Substitutions in a minibinder against an Hpt domain protein

The target was an Hpt domain protein from Micrococcaceae.

Target sequence: MRTLGKLCEELGPDSVDEYILMFKSLWPSRVARLRDALSSNDRDMGEDAALSLRSSATMAGAYELAGLALQLQQAFREGTVGARTELVRSIEYSGKMVLRVLETPGFTERALRTYRESVSA

Starting binder sequence: MSEKVEEFIKLTEEAAKEPDADKMLLKMAKALKLVRGFSEEELEQALKVAEKLKAETAERVERGEKSNSPEELAAMEIMEERVKKVLKEKKQQ

Predicted complex (target, then binder):
Amino acid sequence: MRTLGKLCEELGPDSVDEYILMFKSLWPSRVARLRDALSSNDRDMGEDAALSLRSSATMAGAYELAGLALQLQQAFREGTVGARTELVRSIEYSGKMVLRVLETPGFTERALRTYRESVSA
Amino acid sequence: MSEKVEEFIKLTEEAAKEPDADKMLLKMAKALKLVRGFSEEELEQALKVAEKLKAETAERVERGEKSNSPEELAAMEIMEERVKKVLKEKKQQ
Repeated sequence: MRTLGKLCEELGPDSVDEYILMFKSLWPSRVARLRDALSSNDRDMGEDAALSLRSSATMAGAYELAGLALQLQQAFREGTVGARTELVRSIEYSGKMVLRVLETPGFTERALRTYRESVSA
Repeated sequence: MSEKVEEFIKLTEEAAKEPDADKMLLKMAKALKLVRGFSEEELEQALKVAEKLKAETAERVERGEKSNSPEELAAMEIMEERVKKVLKEKKQQ
């Protein structure tokens, strides 16, 4: 992913490895917050949680996940109940795929190499 | 107190004040990288800092004060847990 490769260049791959571990560790809490917002019909909490997820997904270069988070943010803001449930399910699936990619051995080293090749071509 | 522990304290305090969740997490990641090289004594100091930060954050949440980000308390709990894990591993070696 080009975004994390740039962060590896700026911060070093070891620091990005720690960021990835934080991202993974926070994932259950992020899902729980979205589920809590659904069950309580708390539009403000849901919109805030979706906005935060979108920001983190964008930083990680997980653009499908970021797009789903944006749609969920809009669904909470607009009060579209049915769309929220399906969007949370889609977010859970997309997030599991993102975590699988981030857990791949050597991910940050390859991301850095790919970024460097992309800017030198 | 060593310069490495002072840097850890600075990063964790800056993270606690950071309103952007991703920038907060990046600062916490930098702080966690530092503890990998800490002595047992330095890790005990880092743990006390992490415990204090978590307690302060939990009090703000309990009072109903808005956190700097929705994930702040969870992130502080993870920070404390990881410092504890590194300290436990060091004591077992």

All structures and outcomes described here were predicted by a structural model and have not been verified by experiment.

Trial 1 made D22E and R82Y in the starting binder, the first parent. D22 hydrogen-bonded to target S55 and S56 and touched M59, while R82 formed a salt bridge with target E18 and touched L21. The result was a large predicted loss. The variant could not be placed reliably on the target, and the two substitutions' effects could not be separated.

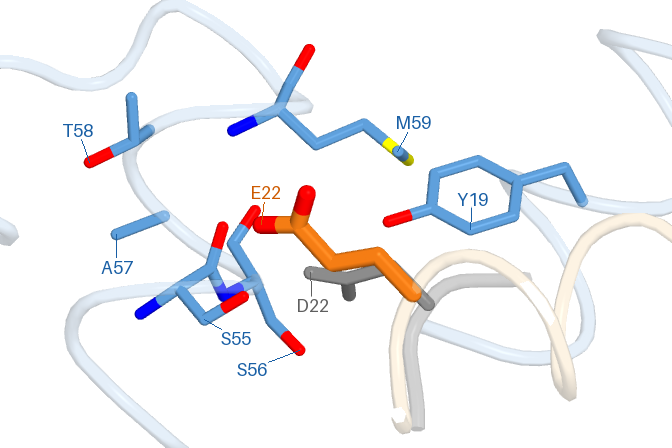
D22E overlaid on the parent's pose, with the old side chain gray, the new one orange and target residues, including S55, S56 and M59, blue. These views use one predicted model apiece and draw its polar contacts as dashes; the text goes by what most predictions agree on, which may be fewer bonds.

Trial 2 made L32Y in binder helix 2, where the leucine rested against target E18. Predicted binding was greatly reduced. No dependable binding mode emerged, perhaps because the aromatic ring needed more room than leucine.

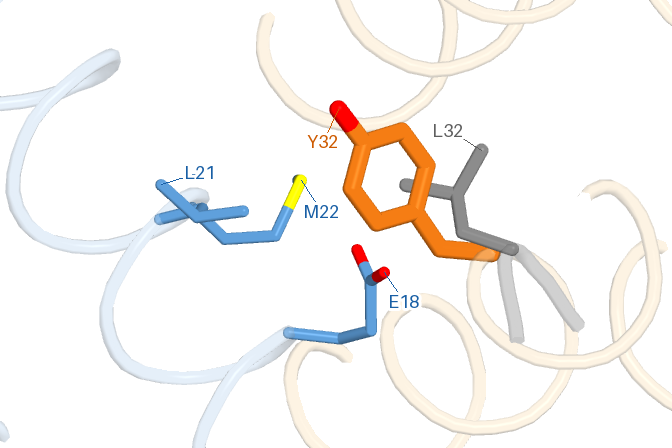
L32Y overlaid on the parent's pose, near target E18, L21 and M22.

Trial 3 made L25K, replacing a helix 2 leucine that lay against target Y19, M22 and L26. The variant scored below the parent. Its placement was uncertain, but a positive charge may have been poorly suited to this largely hydrophobic patch near target R30.

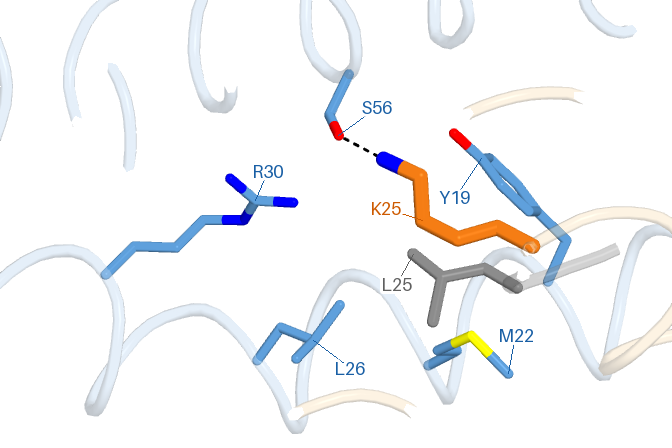
L25K with target Y19, M22, L26 and R30.

Trial 4 made L25E, putting an acid in place of the same leucine beside target Y19, M22 and L26. Predicted affinity was much higher, and the variant became the parent. E25 still touched target Y19 and L26, and added hydrogen bonds to Y19 and S56 and a salt bridge with R30. Its methylene groups probably preserved some packing while its carboxylate reached polar partners that leucine could not use. This apparently outweighed losing the salt bridge from binder R82 to target E18.

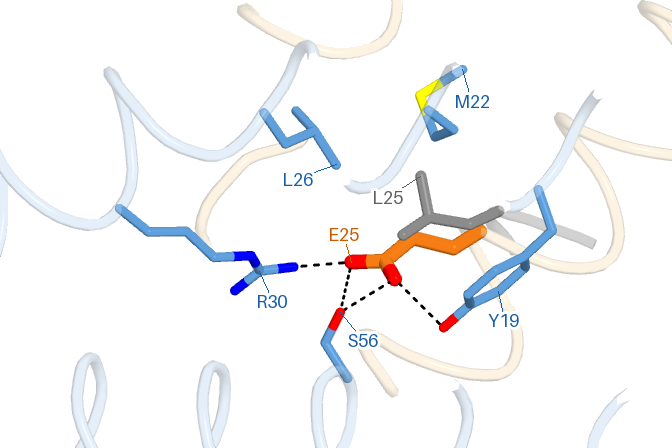
L25E with target Y19, L26, R30 and S56.

Trial 5 combined E25D, which shortened that glutamate, with A29V, at an alanine touching target L11, E18 and Y19. Together they were expected to hurt binding. D25 kept the links to target R30 and S56 but lost Y19 and L26, while V29 added contact with target M22. Aspartate's shorter reach was a plausible cause, although valine's bulk could have contributed.

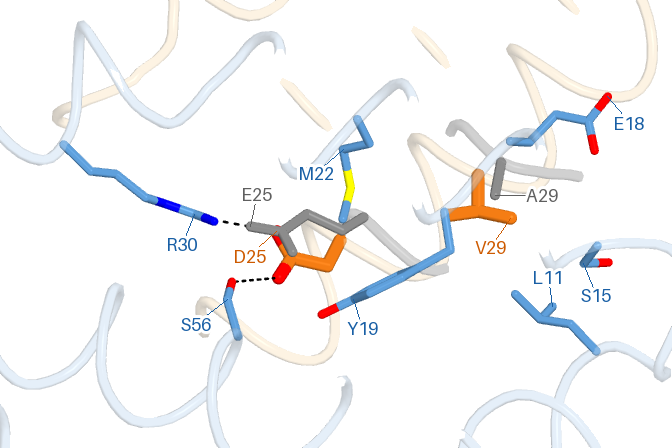
E25D and A29V with target Y19, M22, R30 and S56.

Trial 6 paired D22Y with A29I. D22 hydrogen-bonded to target S55 and touched M59, and A29 faced target L11, E18 and Y19. The pair scored far below the parent. Both new residues kept those neighbors, but hydrogen bonds were lost from position 22 to target S55 and from binder E25 to target Y19. The combined bulk may have shifted helix 2.

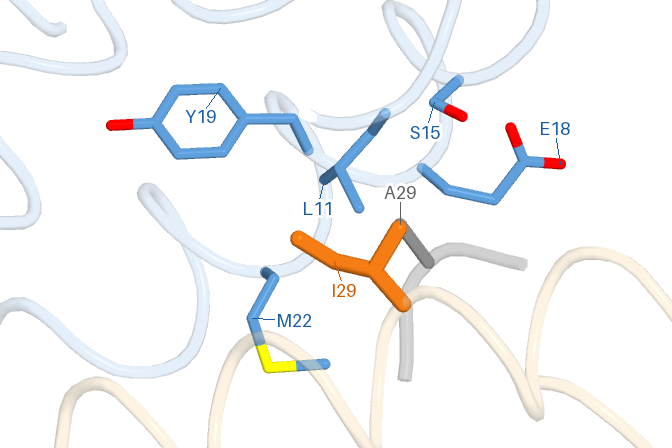
A29I with target L11, E18 and Y19.

Trial 7 made L32E and R36F. L32 touched target E18 and M22, and R36 formed a salt bridge with the same E18. A large predicted loss followed, with no reliable complex. Removing a positive partner of target E18 while placing an acid beside it probably created repulsion, though neither change was tested alone.

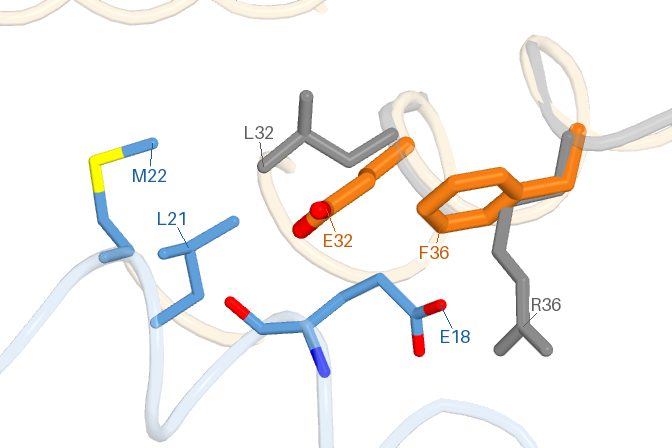
L32E and R36F overlaid on the parent's pose, near target E18, L21 and M22.

Trial 8 introduced E25Y and M28W. E25 bonded to target Y19, R30 and S56, and M28 leaned on target M22. Predicted affinity was much lower. The model found no convincing arrangement, which could reflect the missing carboxylate, crowding by two large rings, or both.

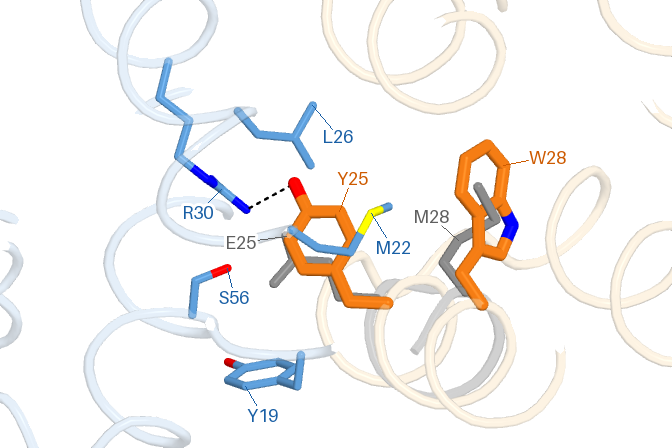
E25Y and M28W with target Y19, M22, R30 and S56.

Trial 9 made P70R and I78V in binder helix 4. P70 touched target R33, D48 and S52, and I78 touched target M22, S25 and L26. Predicted binding improved, and both substitutions were carried forward. R70 lay against target R33 and formed a salt bridge with D36, while V78 met target L21 and M22. Binder A74 and A75 now reached target L26 and M22, respectively, and binder R82 regained its bridge to target E18. The new charge pair and a closer seating of the helix may both have helped.

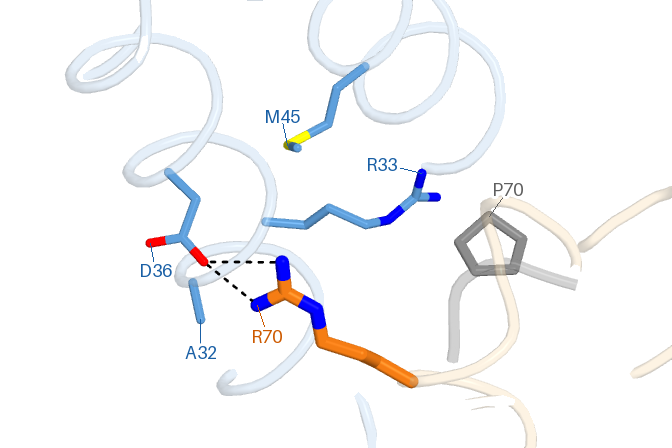
P70R with target R33, D36 and M45, the earlier binder overlaid on the new pose.

Trial 10 made A29Q, where the alanine sat against target L11, E18 and Y19. This was expected to hurt binding severely. The variant had no well-defined placement. As with valine and isoleucine in the earlier pairs, the result suggested room for little more than a methyl group.

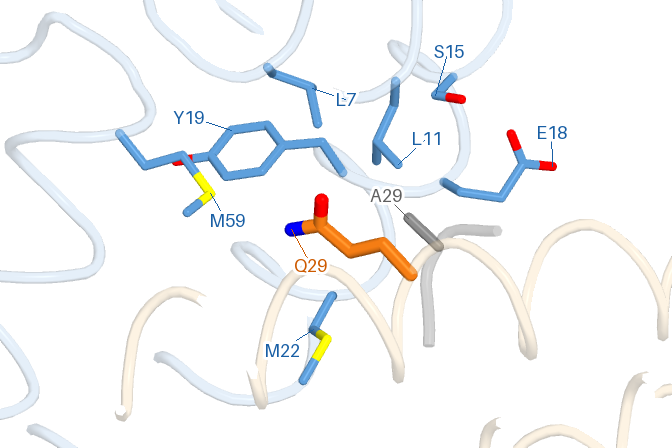
A29Q with target L11, E18 and Y19.

Trial 11 made L26K at a binder leucine that contacted target E10, L11, Y19 and M59. It scored far below the parent, without a trustworthy complex. Partly burying a charge among mostly hydrophobic neighbors probably cost more than the nearby target E10 could repay.

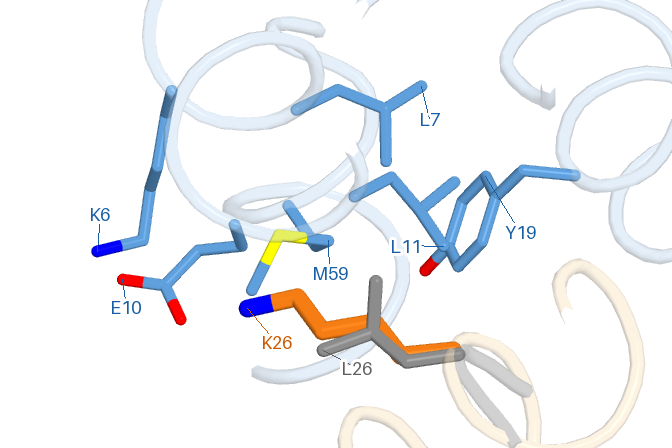
L26K overlaid on the parent's pose, near target E10, L11, Y19 and M59.

Trial 12 restored two starting residues with E25L and R70P. E25 had polar links to target Y19, R30 and S56, and R70 paired with target D36. Predicted binding fell sharply. L25 kept the packing against target Y19, M22 and L26 but none of the polar links, and P70 made no consistent contact. The loss fitted trials 4 and 9, although each substitution's share was unknown.

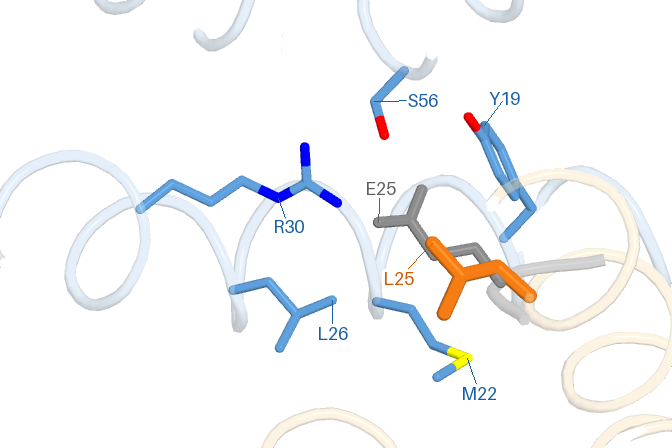
E25L with target Y19, M22, L26, R30 and S56.

Trial 13 combined K30M and L32K. K30 touched target L11, and L32 touched target E18 and M22. Predicted affinity was far lower, and the binder's position was unresolved. Since every variant replacing L32 fared poorly, that site may favor a medium-sized aliphatic residue, but an effect of K30M could not be excluded.

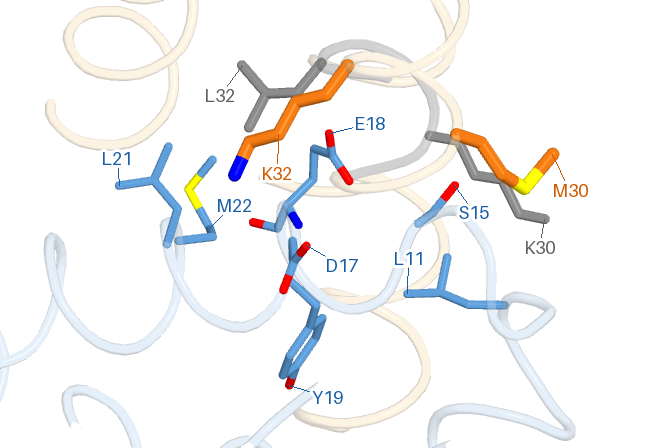
L32K and K30M overlaid on the parent's pose, near target L11, E18 and M22.

Trial 14 made E25W, at the glutamate linking target Y19, R30 and S56. The predicted loss was large. No credible complex formed in the model, probably because tryptophan was bulky and could not reproduce the carboxylate's interactions.

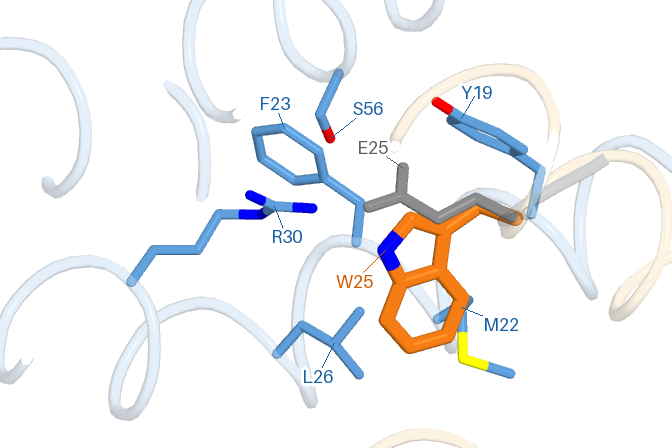
E25W overlaid on the parent's pose, near target Y19, M22, R30 and S56.

Trial 15 made S67N and N68K in the loop before binder helix 4. The S67 backbone hydrogen-bonded to target R33, and N68 only grazed target R33 and D48. Predicted binding was essentially unchanged, and the parent was kept. Both new residues made only marginal contact, while binder K66 gained a salt bridge with target D42 that may have offset the lost hydrogen bond.

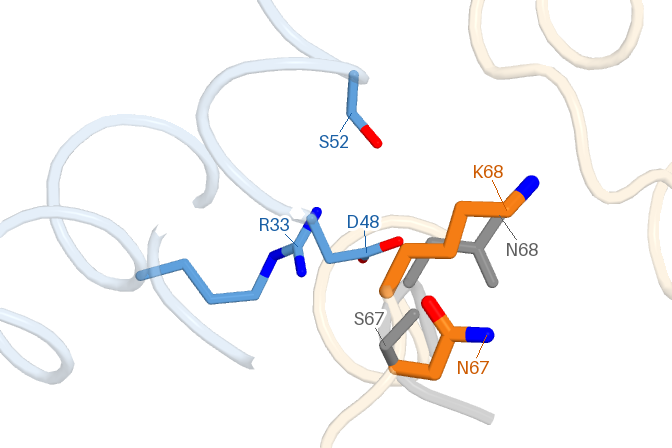
N68K and S67N with target R33, D48 and S52.

Trial 16 made E71D. E71 lay against target L26 and R30 and formed a salt bridge with R33. The variant scored about level with the parent and was not adopted. D71 bridged both target arginines and hydrogen-bonded to target S29, while binder E25 lost its hydrogen bond to target Y19. Either acid seemed to suit this basic patch.

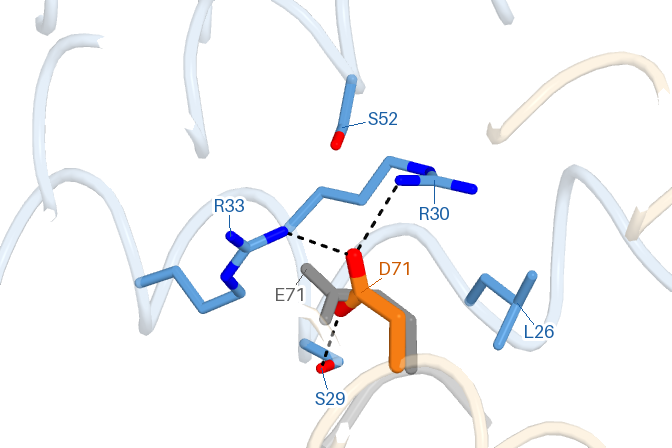
E71D with target S29, R30 and R33.

Trial 17 made K30L and S39N. K30 touched target L11, whereas S39, in a loop, had no lasting contact with the target. The pair gave a predicted gain and entered the parent. L30 only brushed target L11 and S15, and N39 stayed off the interface. Binder R36 gained a salt bridge with target D14, and binder E25 lost its hydrogen bond to target Y19. Both shifts had also appeared in trial 16 without benefit, so the contacts did not explain the gain.

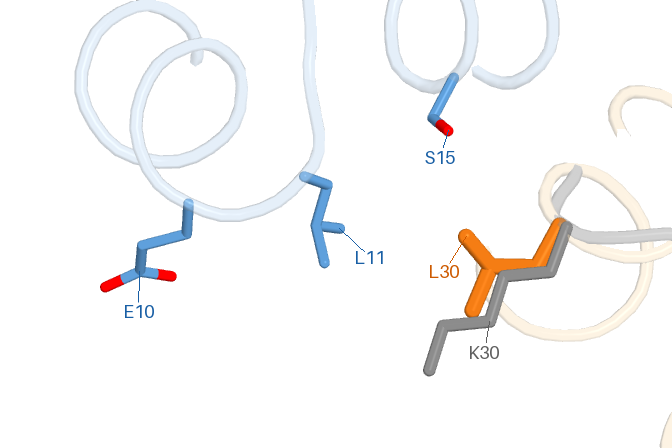
K30L with target E10, L11 and S15.

Trial 18 made N68A and R70K. In this parent N68 hydrogen-bonded to target R33 and S52, and R70 touched target R33 and bridged to D36. Predicted binding was strongly reduced. A68 held no stable contact, and K70 only skimmed target S29 and D36. Losing both sets of polar links was the likely cause, despite a new bridge from binder E71 to target R30.

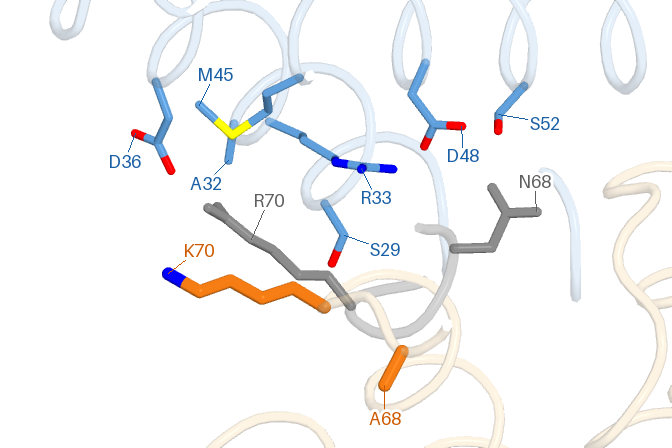
R70K and N68A with target S29, R33, D36 and S52.

The best design overall came from trial 17. It carried L25E, K30L, S39N, P70R and I78V, and its predicted affinity was much higher than that of the starting binder.

Final binder sequence: MSEKVEEFIKLTEEAAKEPDADKMELKMALALKLVRGFNEEELEQALKVAEKLKAETAERVERGEKSNSREELAAMEVMEERVKKVLKEKKQQ

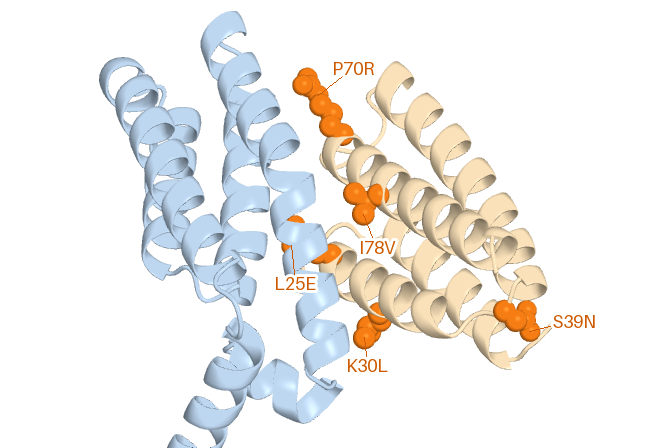
The final complex, with the target pale blue, the binder pale orange and side chains that differ from the start as orange spheres.

The predictions favored an interface carried by binder helices 2 and 4, with charged groups arranged around the target's Y19, M22 and L26. The clearest preference was for glutamate at binder position 25, long enough to lie across that patch and reach target R30 and S56. Leucine, lysine and tryptophan there all did worse. Around it, the favored binder residues were leucine at 26 and 32, alanine at 29 and, on evidence from paired substitutions only, aspartate at 22 for hydrogen bonding to target S55.

The best design also set binder arginines 36, 70 and 82 against the target acids D14, E18 and D36, with a hydrogen-bonding asparagine at 68 and small hydrophobic residues at 74, 75 and 78, though none of these was tested alone. Either acid served at binder position 71, opposite target R30 and R33. The predictions disfavored extra bulk on the contact face of helix 2, charges in place of its leucines at 26 and 32, and changes that gave up polar links without replacing them.